The target was a CGCGG family rSAM-modified RiPP protein from Natrinema.

Target sequence: MSETASDVEPVTRRDHEASWSANLEGPEHAANRELVVEQAKDAIDATATGFHVNLVTHGEHGRPESYLWEELEAAFEGVRLEYVDRCGCGGHVTRAHVGDD

Starting antibody Fv, numbered sequentially along each chain: VH: EVQLQESGPSLVKPSQTLSLTCSVTGDSIKFYGWSWIRKFPGNKLEYMGYISYRGKTLYHPSLKSRISITRDTSKNQHYLQLSSVTTEDTATYYCANRARGYWGEGTLVTVSA VL: DIVLTQSPATLSVTPGDSVSLSCRASQSIDRNLHWYQQKSHESPRLLIKYASTLMSGIPSRFSGSGSGTDFTLSINSVETEDFGMYFCQQRYSSLRTFGGGTKLEIK

The predicted pose of the binder on its target:
């Protein structure tokens, strides 16, 4: 079992009333897939209805569809997930649409 | 081994509020979002809305003025309230987390004078 | 609203037959389509997510294909346990529309 999330700063400290990107590709994420999942959920929760957040994850974890998307769907049934492409940084980008448009 | 069980009255009069409870065992509801779905006579399914793992709600627009989904994590329960019911609200009501494949057994609610 | 049209409404088959069930969306939903099975007196069961991804524990005789507006659920060599209702559901919009269902029944 991994450490509790209370030991790690959240990826954002504010609500986002516009579409944005969350960097989940930091050094702390490289070795901690559970942190990626937890902070991705925090990022979606912080995103206002009608907007999206791009979740940027390390290529080392593989494609986010394989480990991340099921967890996000279990937490947020109203979210639509879209694989965008690899970013110029070599990571993967998942776009999470929070509600319609 | 997560199990969901719907409970509440099986008969509701028109204009009243339908209130259902979903009781969850085998895991804490705080880790998941939860939805309500209903099945009308004639096998038509309708997604009603959901509550996220942190309590944020999203409702079907046709129900938005009448629906409330809430939860109590200390009791490991989540709830559906549907106000101003009519006979067209007669259906079998399910609670679910469809991403995990968790569904309740369903409870038939009849709206009749 | 996104409308899902399932055809045929009823499909009568003998165990061992192979069948295909159609779901058509009124607009492109990419691959945001799930398939559910509901047997008599049971809750719906997720078979396939995102058009083609088979859920754990679902027999390999089930498969899904399609994207955009046209989707197919295939059952290779139907078994007696497969009879029941099959629903498609779009997950592109937050309304999460269901199709009207296809009844798979014994001939």
């Amino acid at each position: 079992m991994s450490e509790t999330a209370s030991d790690v700063e959240p990826v954002t400290r504010r609500d986002h009333e516009a579409s944005w990107s969350a960097n989940l590709e930091g050094p702390e994420h490289a070795a901690n897939r559970e942190l990626v999942v937890e902070q991705a959920k925090d990022a979606i929760d912080a995103t206002a209805t009608g907007f999206h957040v791009n979740l940027v994850t390390h290529g080392e974890h593989g494609r986010p569809e394989s480990y991340l998307w099921e967890e996000l769907e279990a937490a947020f049934e109203g979210v639509r997930l879209e694989y965008v492409d690899r970013c110029g940084c070599g990571g993967h980008v998942t776009r999470a649409h929070v509600g319609d448009d | 081994e997560v199990q969901l069980q719907e409970s509440g009255p099986s008969l509701v009069k028109p204009s009243q509020t339908l209130s259902l409870t979903c009781s969850v065992t085998g895991d804490s509801i705080k880790f998941y979002g939860w939805s309500w779905i209903r099945k009308f006579p004639g096998n038509k399914l309708e997604y009603m809305g959901y509550i996220s793992y942190r309590g944020k709600t999203l409702y079907h627009p046709s129900l938005k003025s009448r629906i409330s989904i809430t939860r109590d994590t200390s009791k490991n329960q989540h709830y559906l309230q549907l106000s101003s019911v009519t006979t067209e609200d007669t259906a079998t009501y399910y609670c679910a987390n469809r991403a995990r494949g968790y569904w309740g057994e369903g409870t038939l609610v009849t709206v009749s004078a | 609203d996104i409308v899902l049209t399932q055809s045929p409404a009823t499909l009568s088959v003998t165990p061992g037959d192979s069948v295909s069930l159609s779901c058509r969306a009124s607009q492109s939903i990419d691959r945001n389509l799930h398939w559910y099975q509901q047997k008599s007196h049971e809750s719906p069961r997720l078979l396939i997510k995102y058009a083609s991804t088979l859920m754990s524990g679902i027999p390999s005789r089930f498969s899904g294909s399609g994207s955009g507006t046209d989707f197919t659920l295939s059952i290779n060599s139907v078994e007696t346990e497969d009879f029941g209702m099959y629903f498609c559901q779009q997950r592109y919009s937050s309304l999460r529309t269901f199709g009207g269902g296809t009844k798979l029944e014994i001939k």

Every structure and binding outcome here was a computed prediction, with no laboratory measurement behind it.

## Design 1: heavy Lys56

The first substitution, heavy lysine 56 to tyrosine, ranked far worse than the starting antibody, which remained our template, the best design so far. In CDR-H2, the lysine had hydrogen-bonded to the backbone of target Thr47. Tyrosine found no lasting partner, the binder shifted, and heavy Tyr50 and Ser52 came off target Phe76.

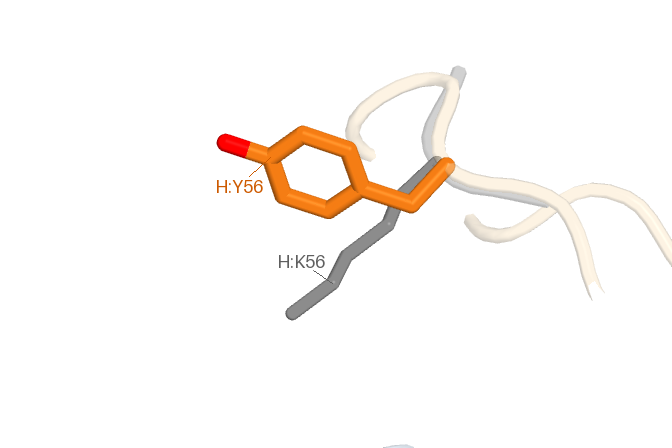
Heavy lysine 56 to tyrosine, with the old binder overlaid on the new pose: old side chain gray, new orange, and target residues blue, though none lay close enough to draw here. Only one of the repeated predictions is pictured each time, with dashes for its possible hydrogen bonds; the discussion ignores those that don't recur across predictions.

## Design 2: heavy Ala96

With heavy alanine 96 to asparagine, predicted affinity rose, and this became the template. The CDR-H3 alanine had only grazed target Glu77, and asparagine made no steady contact, so the benefit was probably indirect. Heavy Ser35 now packed against that glutamate and light Arg91 formed a salt bridge with it, although light Arg96 lost hydrogen bonds to the target backbone.

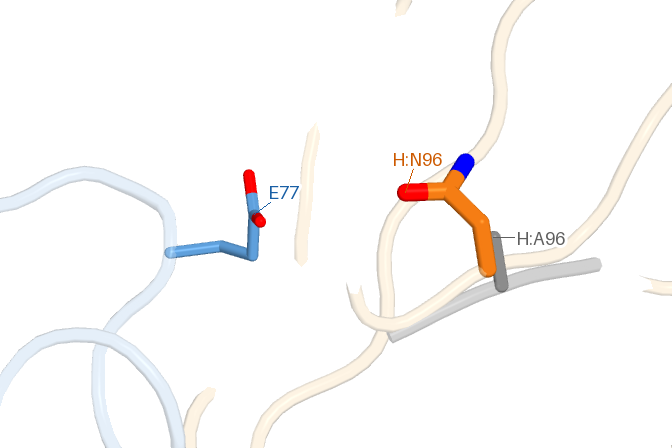
Heavy alanine 96 to asparagine, beside target Glu77.

## Design 3: light Asn32

Over in CDR-L1, light asparagine 32 to tyrosine was predicted to bind more weakly, and was dropped. Tyrosine kept the packing against target Arg80 and added packing and a backbone hydrogen bond at target Leu81. But heavy Ser35 and Arg98 lost contacts with target Glu77, so accommodating the ring may have cost more than it gained.

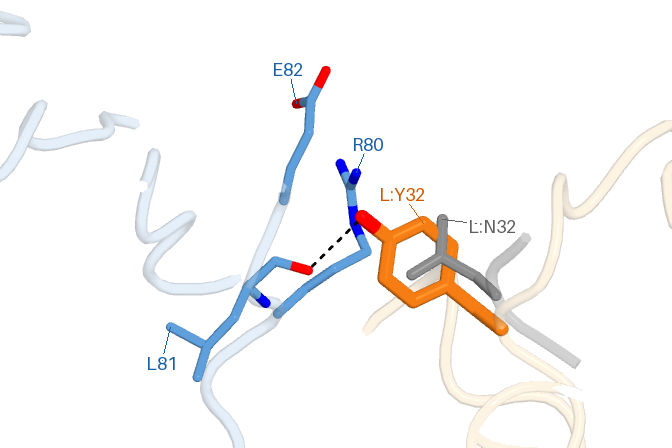
Light asparagine 32 to tyrosine, with target Arg80, Leu81 and Glu82.

## Design 4: heavy Tyr50

Heavy tyrosine 50 to arginine ranked far worse, and the template stood. This CDR-H2 ring had rested against target Phe76, Glu77 and Gly78. With arginine, the binder could not be placed reliably, so we could only infer that a flexible, charged side chain was a poor stand-in.

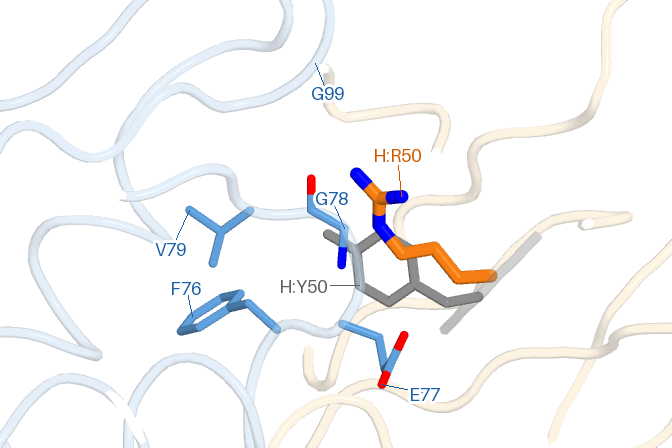
Heavy tyrosine 50 to arginine, overlaid on the earlier pose near target Phe76, Glu77 and Gly78.

## Design 5: light Tyr92

Light tyrosine 92 to arginine, in CDR-L3, left predicted affinity about level and was not kept. Both residues packed against target Arg80 and hydrogen-bonded to it through their backbone. Arginine added a salt bridge to target Asp101, but also put positive charge beside Arg80. Those effects may have cancelled.

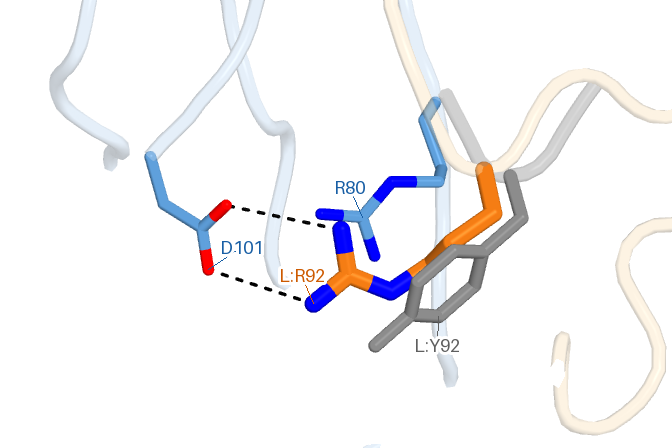
Light tyrosine 92 to arginine, with target Arg80 and Asp101.

## Design 6: light Tyr50

Next came light tyrosine 50 to phenylalanine, expected to be a weaker binder and set aside. The CDR-L2 tyrosine had lain against target Trp69 and Glu73, hydrogen-bonding to the glutamate. Phenylalanine retained only the tryptophan contact, suggesting that the hydroxyl was what held Glu73.

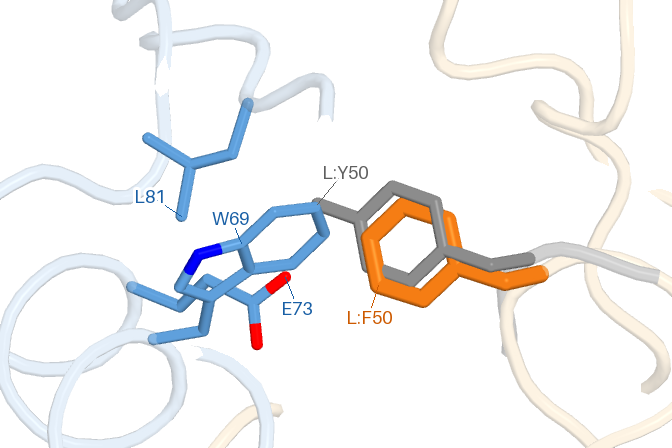
Light tyrosine 50 to phenylalanine, near target Trp69, Glu73 and Leu81.

## Design 7: heavy Asn97

For heavy asparagine 97 to glutamine, predicted affinity fell sharply, so asparagine stayed. From CDR-H3 it had hydrogen-bonded to the backbone of target Ala74. Glutamine made no stable contact, and other heavy-chain contacts with target Glu70 and Glu77 disappeared too. The same amide, one carbon farther out, apparently no longer fitted.

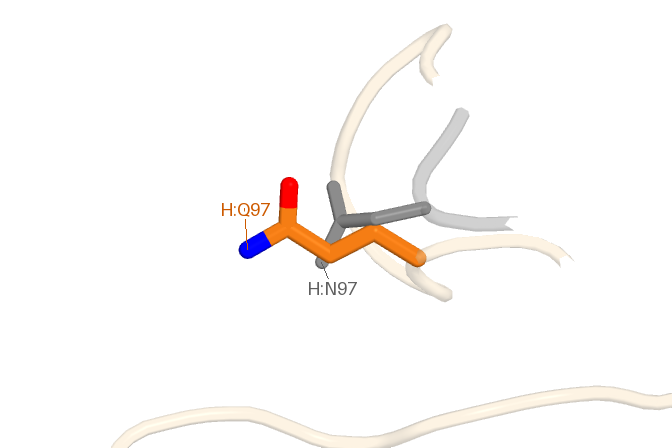
Heavy asparagine 97 to glutamine, with the old binder overlaid on the new pose and no target residue near enough to draw.

## Design 8: heavy Arg100

Heavy arginine 100 to threonine was predicted to bind much more weakly and was discarded. This CDR-H3 arginine had formed salt bridges with Glu70 and Glu71 on a target helix, and leaned on target Ala74. Threonine gave no dependable pose, plausibly because it lacked both the charge and the reach.

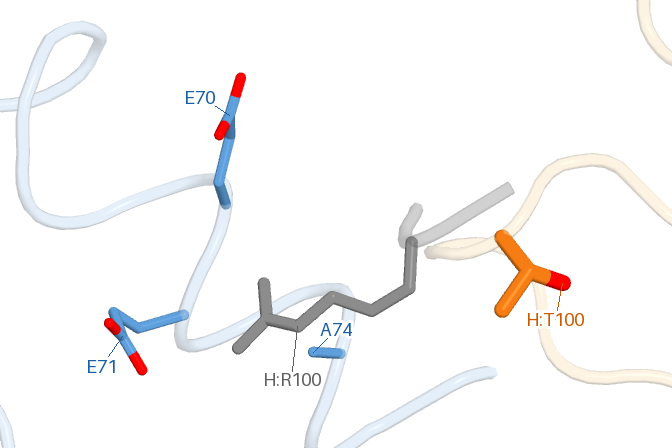
Heavy arginine 100 to threonine, with target Glu70, Glu71 and Ala74.

## Design 9: light Asn32

Light asparagine 32 to glutamine ranked about the same, leaving the template unchanged. Glutamine preserved the packing against target Arg80 and, like tyrosine earlier, hydrogen-bonded to the backbone of target Leu81. It seemed easier to accommodate than the ring, but in neither design did that extra bond bring a net gain.

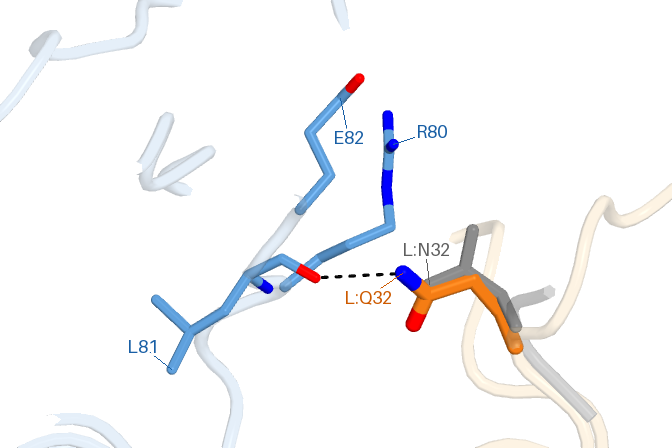
Light asparagine 32 to glutamine, beside target Arg80, Leu81 and Glu82.

## Design 10: heavy Tyr53

Back in CDR-H2, heavy tyrosine 53 to proline ranked far worse and went no further. Tyrosine had packed against target Lys41, Ala75 and Phe76, with a backbone-to-backbone hydrogen bond to Ala75. Proline lacks both the aromatic ring and a backbone NH, and it constrains the loop. Any of these might explain why no convincing pose emerged.

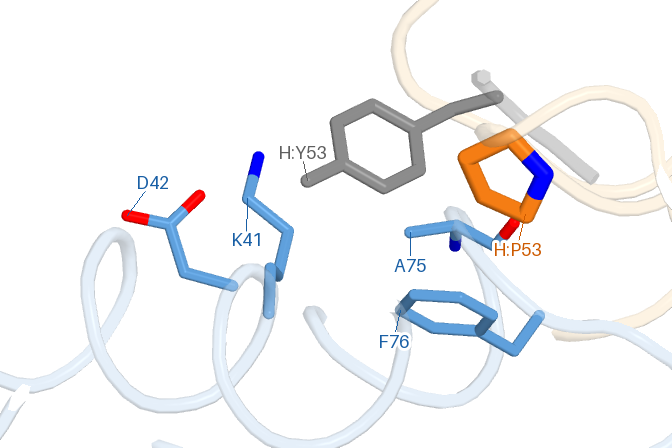
Heavy tyrosine 53 to proline, overlaid on the earlier pose with target Lys41, Asp42, Ala75 and Phe76.

## Design 11: heavy Tyr50

Heavy tyrosine 50 to phenylalanine was expected to be a much weaker binder, so tyrosine remained. The ring still covered target Phe76, Glu77 and Gly78. Heavy Ser35 lost its hydrogen bond to that glutamate while other contacts appeared, which hardly explained so large a drop. Taken with the arginine result, it suggested that the whole tyrosine mattered, hydroxyl included.

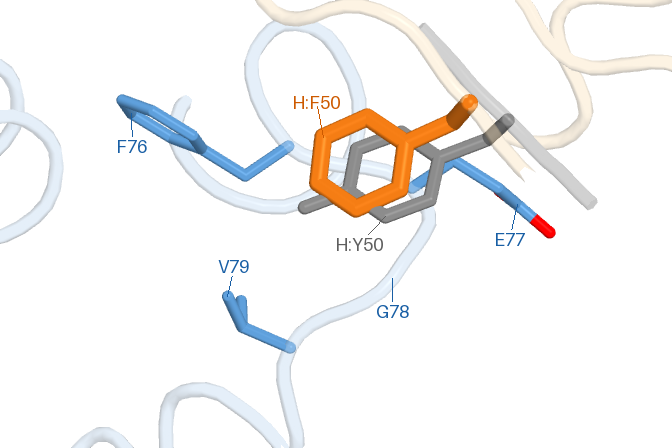
Heavy tyrosine 50 to phenylalanine, with target Phe76 through Val79.

## Design 12: heavy Arg100

With heavy arginine 100 to serine, predicted affinity fell steeply, and the template held. As with threonine, the complex could not be modelled with confidence. Neither short, neutral side chain could replace the salt bridges to target Glu70 and Glu71, which likely accounted for both results.

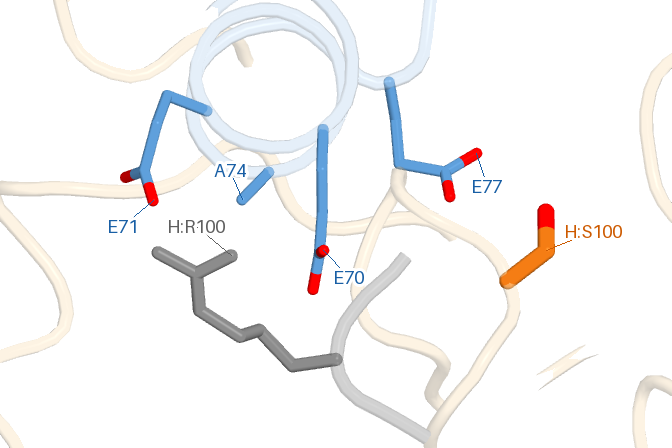
Heavy arginine 100 to serine, overlaid on the earlier pose near target Glu70, Glu71, Ala74 and Glu77.

## Design 13: heavy Arg98

Heavy arginine 98 to glutamine, in CDR-H3, was predicted to bind more tightly and became the template. In the preceding template, arginine had merely packed against target Glu77. Glutamine both packed and hydrogen-bonded there. Light Ser93, Ser94 and Arg96 gained target contacts, though others were lost, including the bond from heavy Ser35 to Glu77. With light Arg91 already supplying a countercharge, a neutral amide may have suited this spot better.

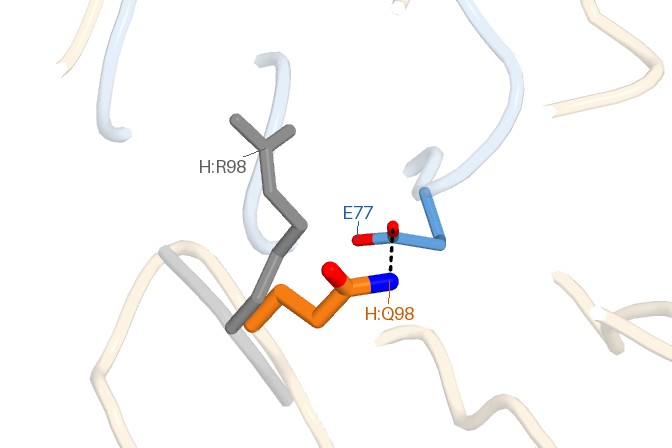
Heavy arginine 98 to glutamine, beside target Glu77.

## Design 14: light Arg96

Light arginine 96 to threonine ranked worse and was left behind. From CDR-L3, arginine had hydrogen-bonded to the backbone of target Glu77 and Val79 while lying against Gly78. Threonine held none of these contacts, presumably being too short to reach the loop.

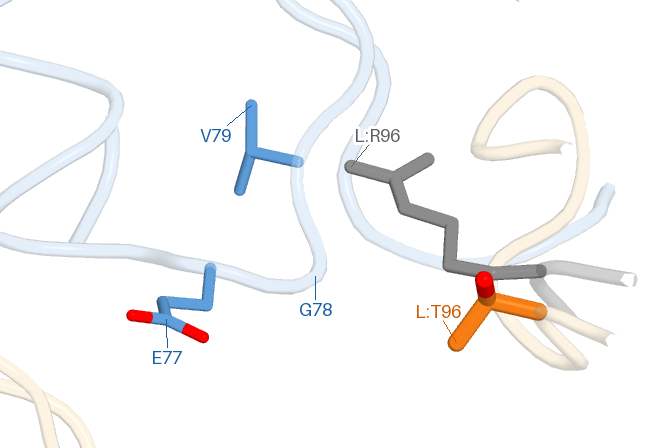
Light arginine 96 to threonine, with target Glu77, Gly78 and Val79.

## Design 15: heavy Gly33

Heavy glycine 33 to serine, in CDR-H1, made little difference to predicted affinity and was not adopted. Glycine had made backbone hydrogen bonds with target Ala74 and Ala75. Serine kept the Ala74 bond and added contacts, including with target Phe76 and Glu77, but heavy Tyr50, Ser52 and Gln98 lost packing there. It looked like an even trade.

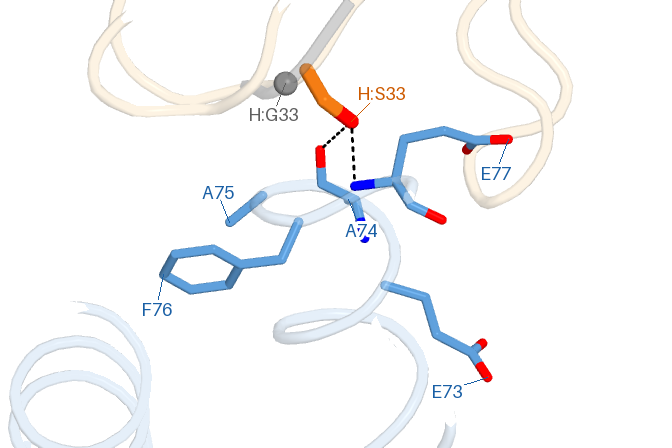
Heavy glycine 33 to serine, near target Glu73 through Glu77.

## Design 16: light Leu95

Light leucine 95 to arginine ranked level with the template, which stayed as it was. The CDR-L3 leucine had just brushed target Asp100, whereas arginine formed a salt bridge with it. That aspartate sat near the end of the target chain, where mobility and water may have blunted the benefit.

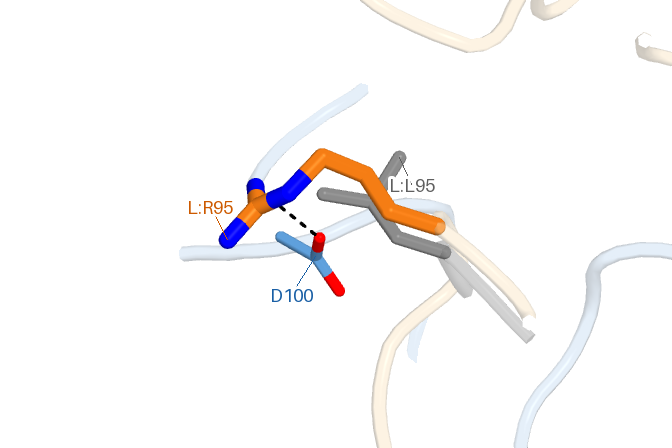
Light leucine 95 to arginine, beside target Asp100.

## What the predictions favored

So where did that leave us? The best design carried heavy alanine 96 to asparagine and heavy arginine 98 to glutamine. It ranked far better than the start, with a confidently predicted interface.

Final sequence: VH: EVQLQESGPSLVKPSQTLSLTCSVTGDSIKFYGWSWIRKFPGNKLEYMGYISYRGKTLYHPSLKSRISITRDTSKNQHYLQLSSVTTEDTATYYCNNQARGYWGEGTLVTVSA VL: DIVLTQSPATLSVTPGDSVSLSCRASQSIDRNLHWYQQKSHESPRLLIKYASTLMSGIPSRFSGSGSGTDFTLSINSVETEDFGMYFCQQRYSSLRTFGGGTKLEIK

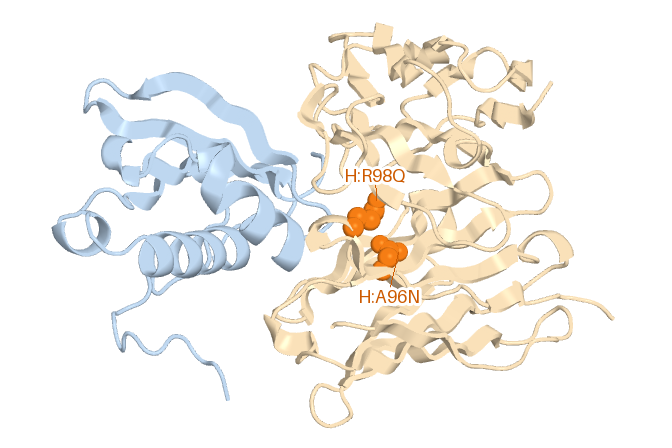
The final complex, with the target pale blue, the binder pale orange, and the substituted heavy Asn96 and Gln98 side chains as orange spheres.

The predictions favored a binder that gripped the target's acidic helix, Trp69 to Ala75, and the loop after it. Along the helix, that meant a long, positive arginine at heavy 100, a short asparagine at heavy 97, and tyrosines at heavy 53 and light 50. Around target Glu77, it meant tyrosine at heavy 50, glutamine at heavy 98 and arginine at light 96, with heavy Asn96 apparently helping indirectly. Heavy 56 favored a lysine that could reach the target backbone.

The predictions argued against shortening heavy Arg100 or light Arg96, lengthening heavy Asn97, removing the hydroxyl from either chain's Tyr50, putting proline at heavy 53, or placing tyrosine at heavy 56 or light 32. New salt bridges to the target's acidic tail brought no clear benefit, whereas both predicted gains came with rearranged contacts around target Glu77.